The target was an ATP-cone domain-containing protein from the Microgenomates group.

Target sequence: MEIQVRKRDGNLEPWSYDKLVAAIGKAGIPVQEAEEIASSVQSWAQQSAVDGNIDSTQIRDKVIEALKSQFPSESRNFETYKKE

Starting minibinder sequence: ERKYLTWKEVKEKIKDKEAIKILKKAIKKAKKLHKEVKSEDEFKYFEENYENHTLEVFVKIKNNVFYLKNKEYSYLLMRDIKSGLYQLFIAKNQ

A model of the two together, with the target as the first chain:
């Protein structure tokens, strides 16, 4: 199933696992853990998309949720970055 | 499962010679800044903008994370402080 990401401006872009890994790692997360979190978020997004679409804000919130338990300092860093 | 690499192995995976030059300089700067990081609750951060690349670096007590992006690729590099070895992820930009 292909997923589209709805950006805040209303534009759609295709889902990118690689972009998500990079975005999570930007918060200072080691590569292995960034990949694991991205995989978990991707599985959630596939189950949560409505008509193949998911909002970028939902993705951001889910990443923050996944980070809080294991990487509390890094979750705060991720919250301060603007999503593209 | 992400493999740890030597610096030589990192250079073999990155074809962009400018990226290698930027990362090498950033690693040296991160080593200097690491001396100022005293606990797991702190980090130092810096960013640098180049003509064709942007760099962001997180300097933490156990590891340093380097994010380098050009028009075509993003490189996520982690250096483990204890071992001195690296993990590398390369993503093609959209």
């Amino acid at each position: 199933m292909e997923i589209q990401v709805r950006k805040r401006d209303g534009n759609l872009e295709p889902w990118s696992y690689d972009k998500l890994v990079a975005a999570i790692g930007k918060a200072g997360i080691p590569v292995q853990e960034a990949e694991e979190i991205a995989s978990s978020v991707q599985s959630w997004a596939q189950q949560s998309a409505v008509d193949g679409n998911i909002d970028s804000t939902q993705i951001r919130d889910k990443v923050i949720e996944a980070l809080k338990s294991q990487f509390p300092s890094e979750s705060r860093n991720f919250e301060t970055y603007k999503k593209e | 499962e992400r493999k740890y690499l030597t610096w030589k192995e990192v250079k073999e995976k990155i074809k962009d010679k400018e990226a290698i030059k930027i990362l090498k300089k950033a690693i040296k700067k991160a080593k200097k800044l690491h001396k100022e990081v005293k606990s797991e609750d702190e980090f130092k951060y810096f960013e640098e903008n180049y003509e064709n690349h942007t760099l962001e670096v997180f300097v933490k007590i156990k590891n340093n994370v380097f994010y380098l992006k050009n028009k075509e690729y993003s490189y996520l590099l982690m250096r483990d402080i204890k071992s001195g070895l690296y993990q590398l992820f390369i993503a093609k930009n959209q």

Binding was never measured, and all structures and outcomes described here were predicted by a model.

The first candidate, carrying p.Arg2His, ranked worse than the starting design. From a loop at the binder's N-terminus, Arg2 had rested against target Val31 and Gln32, with a backbone hydrogen bond to Gln32 and a salt bridge to target Glu35. With histidine, the model could not place the binder reliably. Losing a long, positively charged side chain may have been responsible, and the starting design remained the running best.

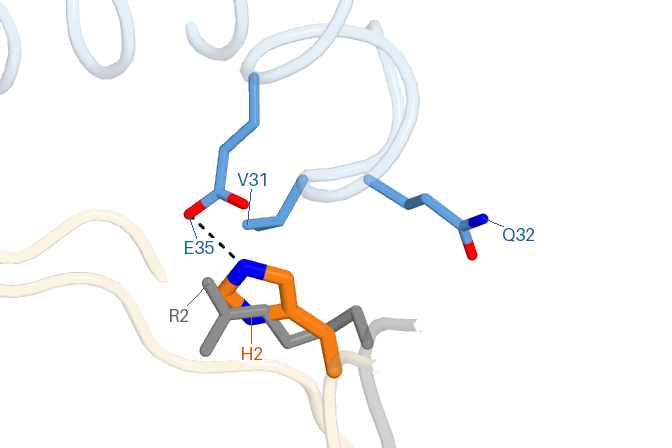
The p.Arg2His swap beside target Val31, Gln32 and Glu35, with the old side chain in gray, the new one in orange and target residues in blue. The close-ups each come from a single predicted structure, whose polar contacts are dashed; a bond that most other predictions lack is treated as absent in the text.

Combining p.Glu1Met with p.Phe89Arg gave a far higher predicted affinity, and this candidate became the running best. On binder strand 5, Phe89 had lain against target Asp18, Val21, Val31 and Glu35. Arginine kept these contacts and added salt bridges to both acidic residues, plausibly because its hydrocarbon stem suited the valines and its charged tip the carboxylates. Binder Met1 leaned on target Gln32 in place of the earlier backbone hydrogen bond. Elsewhere, binder Lys60 lost its salt bridge to target Glu74, and binder Leu76 left target Gly25. Since the swaps came together, neither could be credited alone.

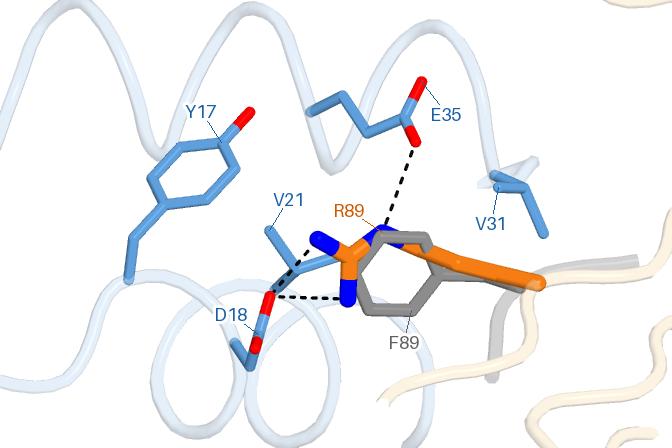
The p.Phe89Arg swap among target Tyr17, Asp18, Val21, Val31 and Glu35.

With p.Lys92Ile, also on strand 5, the binder was far less likely to bind, by the model, and the swap was dropped. Lys92 had only grazed target Asp18, yet the variant had no dependable binding orientation. A positive charge near that aspartate may have helped, but so faint a contact did not explain so large a loss.

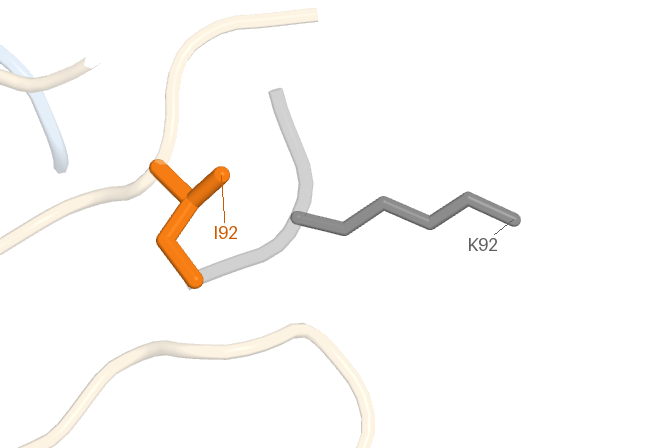
The p.Lys92Ile swap overlaid on the earlier design's pose, with no target residue near enough to draw.

The strand 2 swap p.Phe58Arg left the ranking essentially unchanged and was not retained. Phenylalanine had contacted target Lys26 and Tyr81, whereas arginine kept only Tyr81. The aromatic ring and its contact with the lysine therefore appeared dispensable.

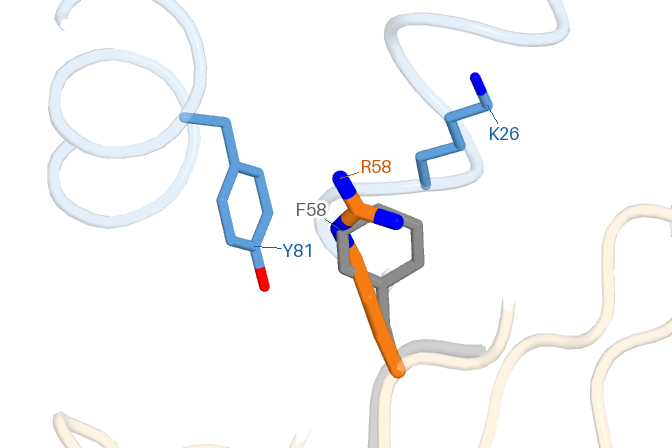
The p.Phe58Arg swap next to target Lys26 and Tyr81.

A candidate pairing p.Tyr67Asp with p.Ala91Arg ranked far worse than the running best. Tyr67, on binder strand 3, had covered target Ala22 and Lys26, while Ala91, on strand 5, had sat against target Asp18. No trustworthy complex emerged for the variant, although each new charge was opposite to that of a nearby target residue. Removing the broad ring, crowding the alanine's site, or both could have been responsible. Neither swap was kept.

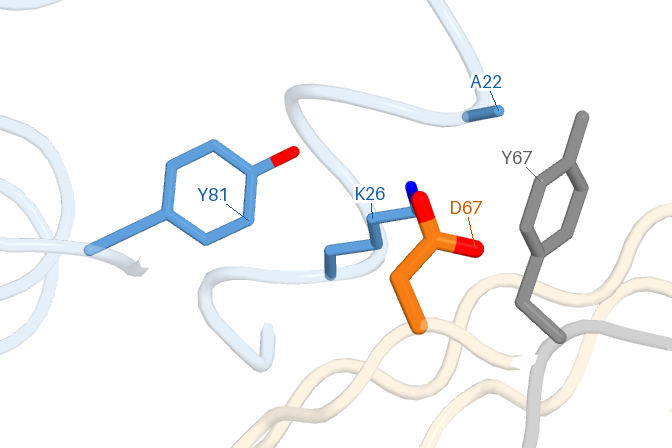
The p.Tyr67Asp swap overlaid on the earlier design's pose, with target Ala22, Lys26 and Tyr81.

Predicted affinity was far lower after p.Asn63Leu, on strand 3, so the running best stood. Asn63 had nestled against target Gly28 and hydrogen bonded to its backbone; with leucine, the binder's placement became uncertain. Leucine is similar in size but lacks the amide, which suggested that this stretch of target backbone favored a polar partner.

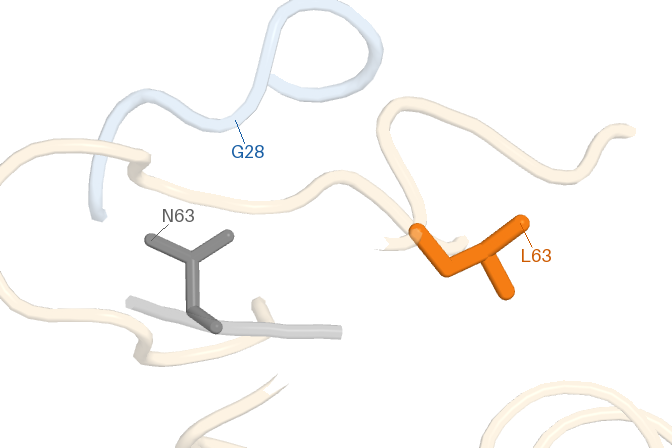
The p.Asn63Leu swap superimposed on the earlier design's pose, beside target Gly28.

On strand 4, p.Met78Ile ranked better and was carried forward. Methionine had packed against target Pro30, while isoleucine only brushed target Gly25, Ile29, Pro30 and Val31. However, binder Val65 now met target Lys26, and binder Leu76 regained target Gly25. The shorter, branched side chain, which is generally well suited to strands, may have let the surrounding sheet settle closer to the target.

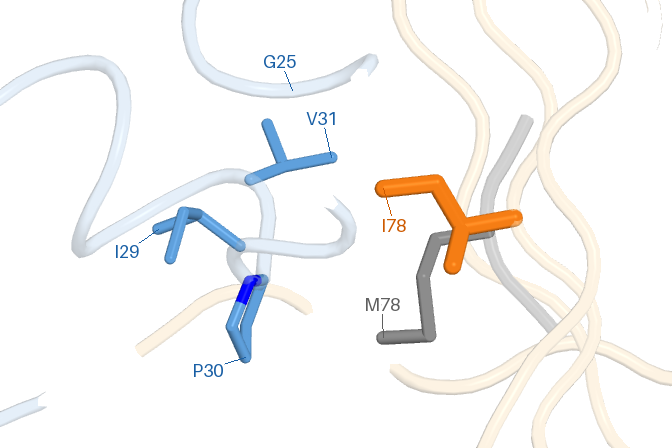
The p.Met78Ile swap with target Gly25, Ile29, Pro30 and Val31.

The loop swap p.Lys60Tyr made the binder more likely to bind, by the model, and joined the running best. Lys60 had touched target Ala27 and Gly28 and hydrogen bonded to target Asn77. Tyrosine lay across these residues and target Lys26, bonding instead to the Lys26 backbone. Binder Phe43 also gained contact with target Thr80, as did binder Ile78 with target Pro30. A flat ring with a polar tip probably suited this surface, where small residues leave the main chain accessible.

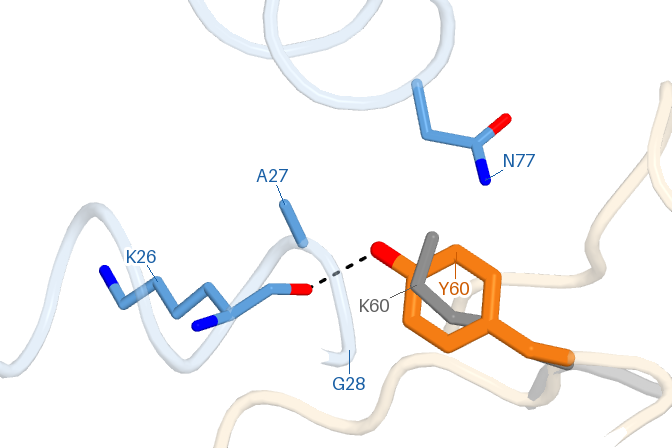
The p.Lys60Tyr swap with target Lys26, Ala27, Gly28 and Asn77.

Introducing p.Gln87Glu on strand 5 made no appreciable difference to predicted affinity, and glutamine was kept. Both side chains contacted target Pro30 and Val31 and hydrogen bonded to the Val31 backbone, although binder Ile78 lost its packing against Pro30 in the variant. Either residue can accept a hydrogen bond from a backbone amide, which may explain their equivalence.

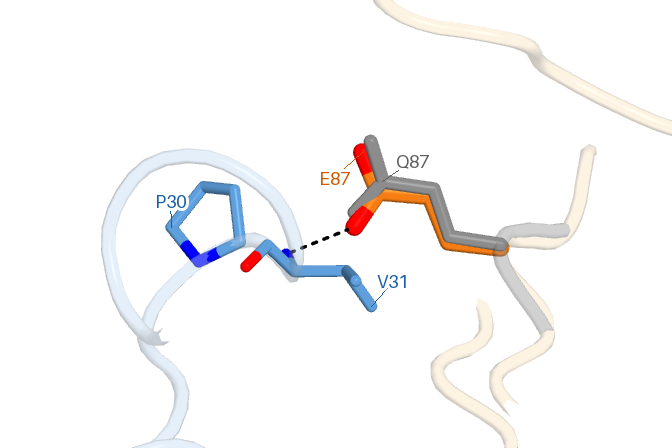
The p.Gln87Glu swap alongside target Pro30 and Val31.

The candidate with p.Glu40Ser ranked level with the running best and did not replace it. In a binder loop, Glu40 had only skimmed target Ser73 and Asn77, whereas serine formed a hydrogen bond to Ser73. Any benefit may have been offset elsewhere, since binder Arg2 lost its salt bridge to target Glu33 and binder Gln94 its hydrogen bond to the backbone of target Trp15.

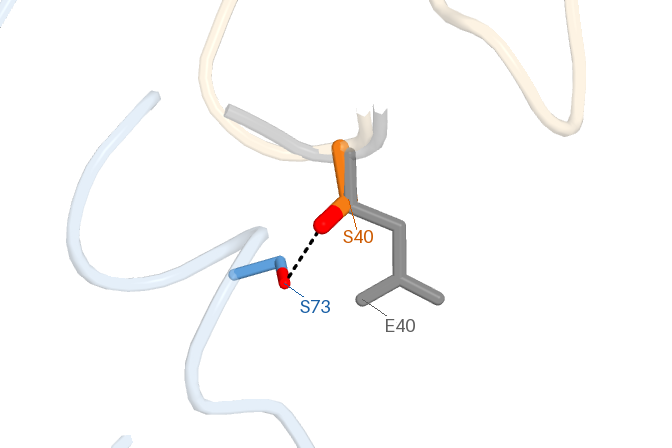
The p.Glu40Ser swap near target Ser73.

After p.Arg2Lys, the binder was about as likely to bind as before, by the model, and arginine stayed. In the running best, Arg2 touched target Pro30, made a backbone hydrogen bond to target Gln32 and paired with target Glu33. Lysine held no lasting contact, so these interactions seemed expendable. Its retained positive charge might explain why it fared differently from histidine, although that swap had been made in an earlier design.

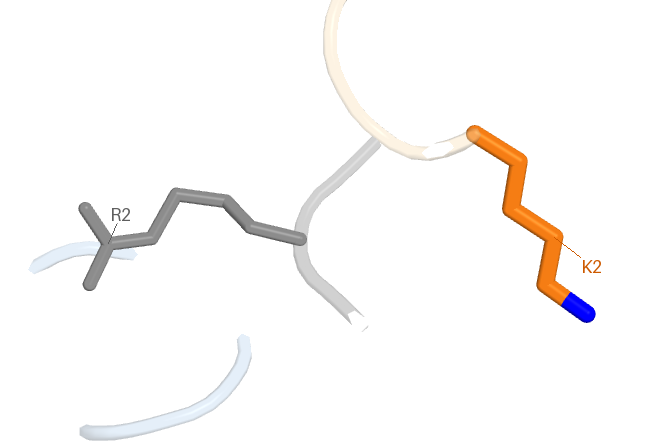
The p.Arg2Lys swap with the old binder overlaid on the new pose and no target residue near enough to draw.

Predicted affinity held roughly steady with the loop swap p.Phe43Gly, which was not adopted. The ring had rested on target Asn77 and Thr80, and glycine offered no persistent contact in its place. Binder Arg2 shifted its salt bridge from target Glu33 to Glu35 and reached target Val31, while binder Leu76 and Gln87 drew away from target Gly25 and Pro30, respectively. Either the ring contributed little or the rearrangement compensated for it.

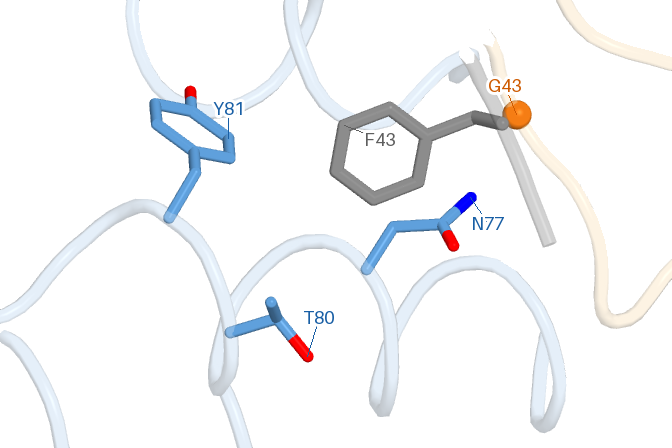
The p.Phe43Gly swap with target Asn77, Thr80 and Tyr81.

Together, p.Glu40Asn and p.Glu56Gln ranked about the same as the running best, which was retained. Binder Asn40 lay against target Ser73, and on strand 2 Gln56 replaced the salt bridge to target Lys26 with a hydrogen bond. Binder Arg2 again parted from target Glu33. A neutral polar partner for Lys26 thus seemed sufficient, although the swaps could have had opposing effects.

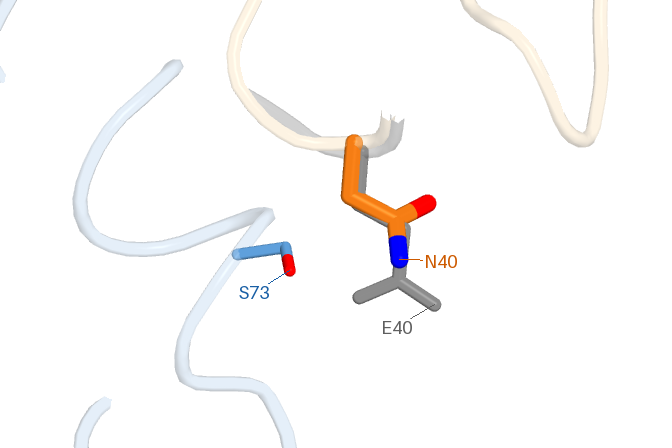
The p.Glu40Asn swap beside target Ser73.

At the same strand 2 position, p.Glu56Trp ranked far worse and was discarded. Glutamate had paired with target Lys26, but with tryptophan the model found no convincing arrangement of the complex. Given the tolerance of glutamine, lost charge alone was an unlikely cause. More plausibly, the indole was too bulky or could not accept a hydrogen bond from the lysine.

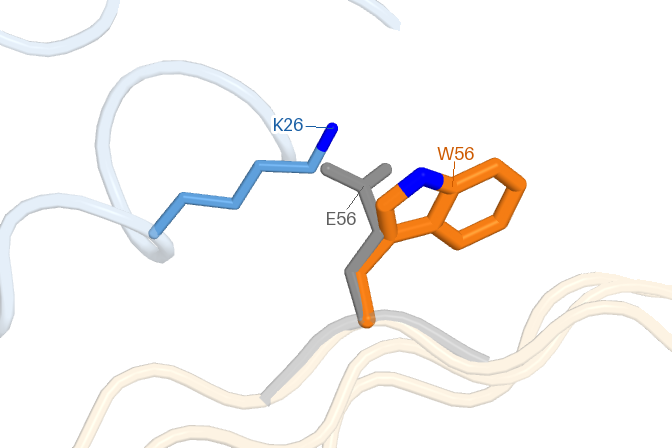
The p.Glu56Trp swap superimposed on the earlier design's pose, with target Lys26.

The strand 3 swap p.Val65Trp produced a candidate far less likely to bind, by the model, and valine was kept. Val65 had made only glancing contact with target Gly25, Lys26 and Gly28. Tryptophan pressed against Gly25 and Lys26 and hydrogen bonded to the Gly25 backbone, but binder Leu76 lost Gly25 and binder Phe43 lost target Asn77 and Thr80. The large ring may have wedged the surfaces apart. The lost contacts alone were an incomplete explanation, since p.Phe43Gly had shed them without penalty.

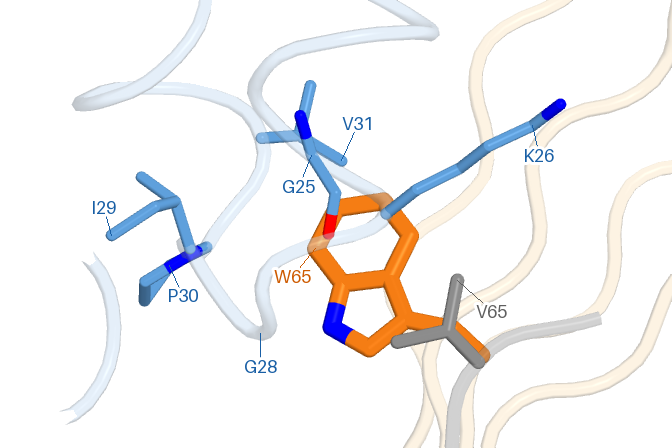
The p.Val65Trp swap among target Gly25, Lys26, Gly28, Ile29, Pro30 and Val31.

Reversing a charge on strand 5 with p.Arg89Glu gave a far lower predicted affinity, leaving the running best in place. Arginine had bridged target Asp18 and Glu35 while lying over target Val21 and Val31. Glutamate instead brought a negative charge close to both carboxylates, making repulsion the likely cause. Binder Leu76 also lost target Gly25, and binder Arg2 moved from target Glu33 toward Val31 and Glu35.

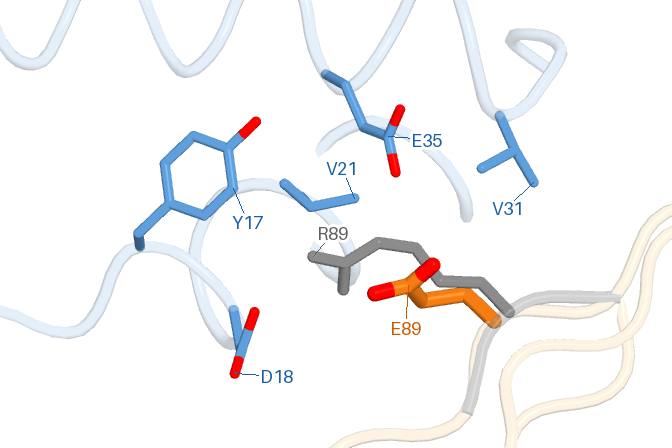
The p.Arg89Glu swap among target Tyr17, Asp18, Val21, Val31 and Glu35.

The best design overall carried p.Glu1Met, p.Lys60Tyr, p.Met78Ile and p.Phe89Arg. It ranked far better than the starting design, and its interface was predicted with confidence.

Final sequence: MRKYLTWKEVKEKIKDKEAIKILKKAIKKAKKLHKEVKSEDEFKYFEENYENHTLEVFVYIKNNVFYLKNKEYSYLLIRDIKSGLYQLRIAKNQ

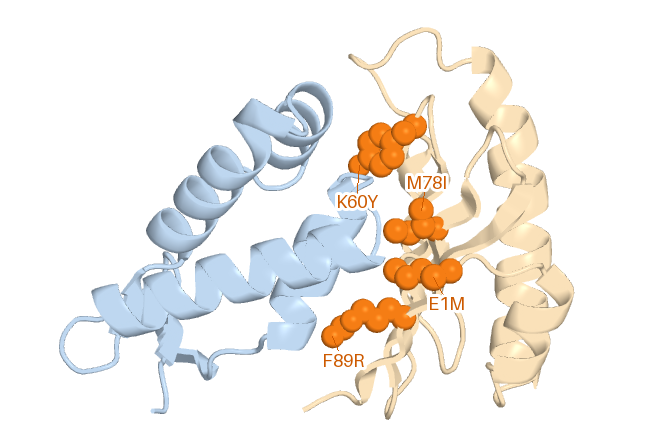
The whole final complex, with the target in pale blue, the binder in pale orange and side chains that differ from the start as orange spheres.

Taken together, the predictions favored a binder whose sheet covered the target helix from Asp18 to Ala27, the following loop and nearby Glu35. At binder position 89 they favored arginine, spanning the target's valines and pairing with Asp18 and Glu35, although its gain was never separated from that of binder Met1. Along the target backbone at Lys26 and Gly28, they favored side chains that both packed and hydrogen bonded, namely binder Tyr60 and Asn63. Compact, branched residues suited binder positions 65 and 78, while glutamate or glutamine served at 56 and 87. Binder Tyr67 and Ala91, tested only together, were best left alone, as was Lys92 for less evident reasons.

Binder positions 40, 43 and 58 tolerated the swaps tried, and position 2 accepted either arginine or lysine. The predictions disfavored a negative charge at binder position 89, tryptophan at 56 or 65, histidine at 2, and the nonpolar replacements tried at 63 and 92. They appeared to reward side chains that let the whole sheet fit the target more than those that merely added local contact.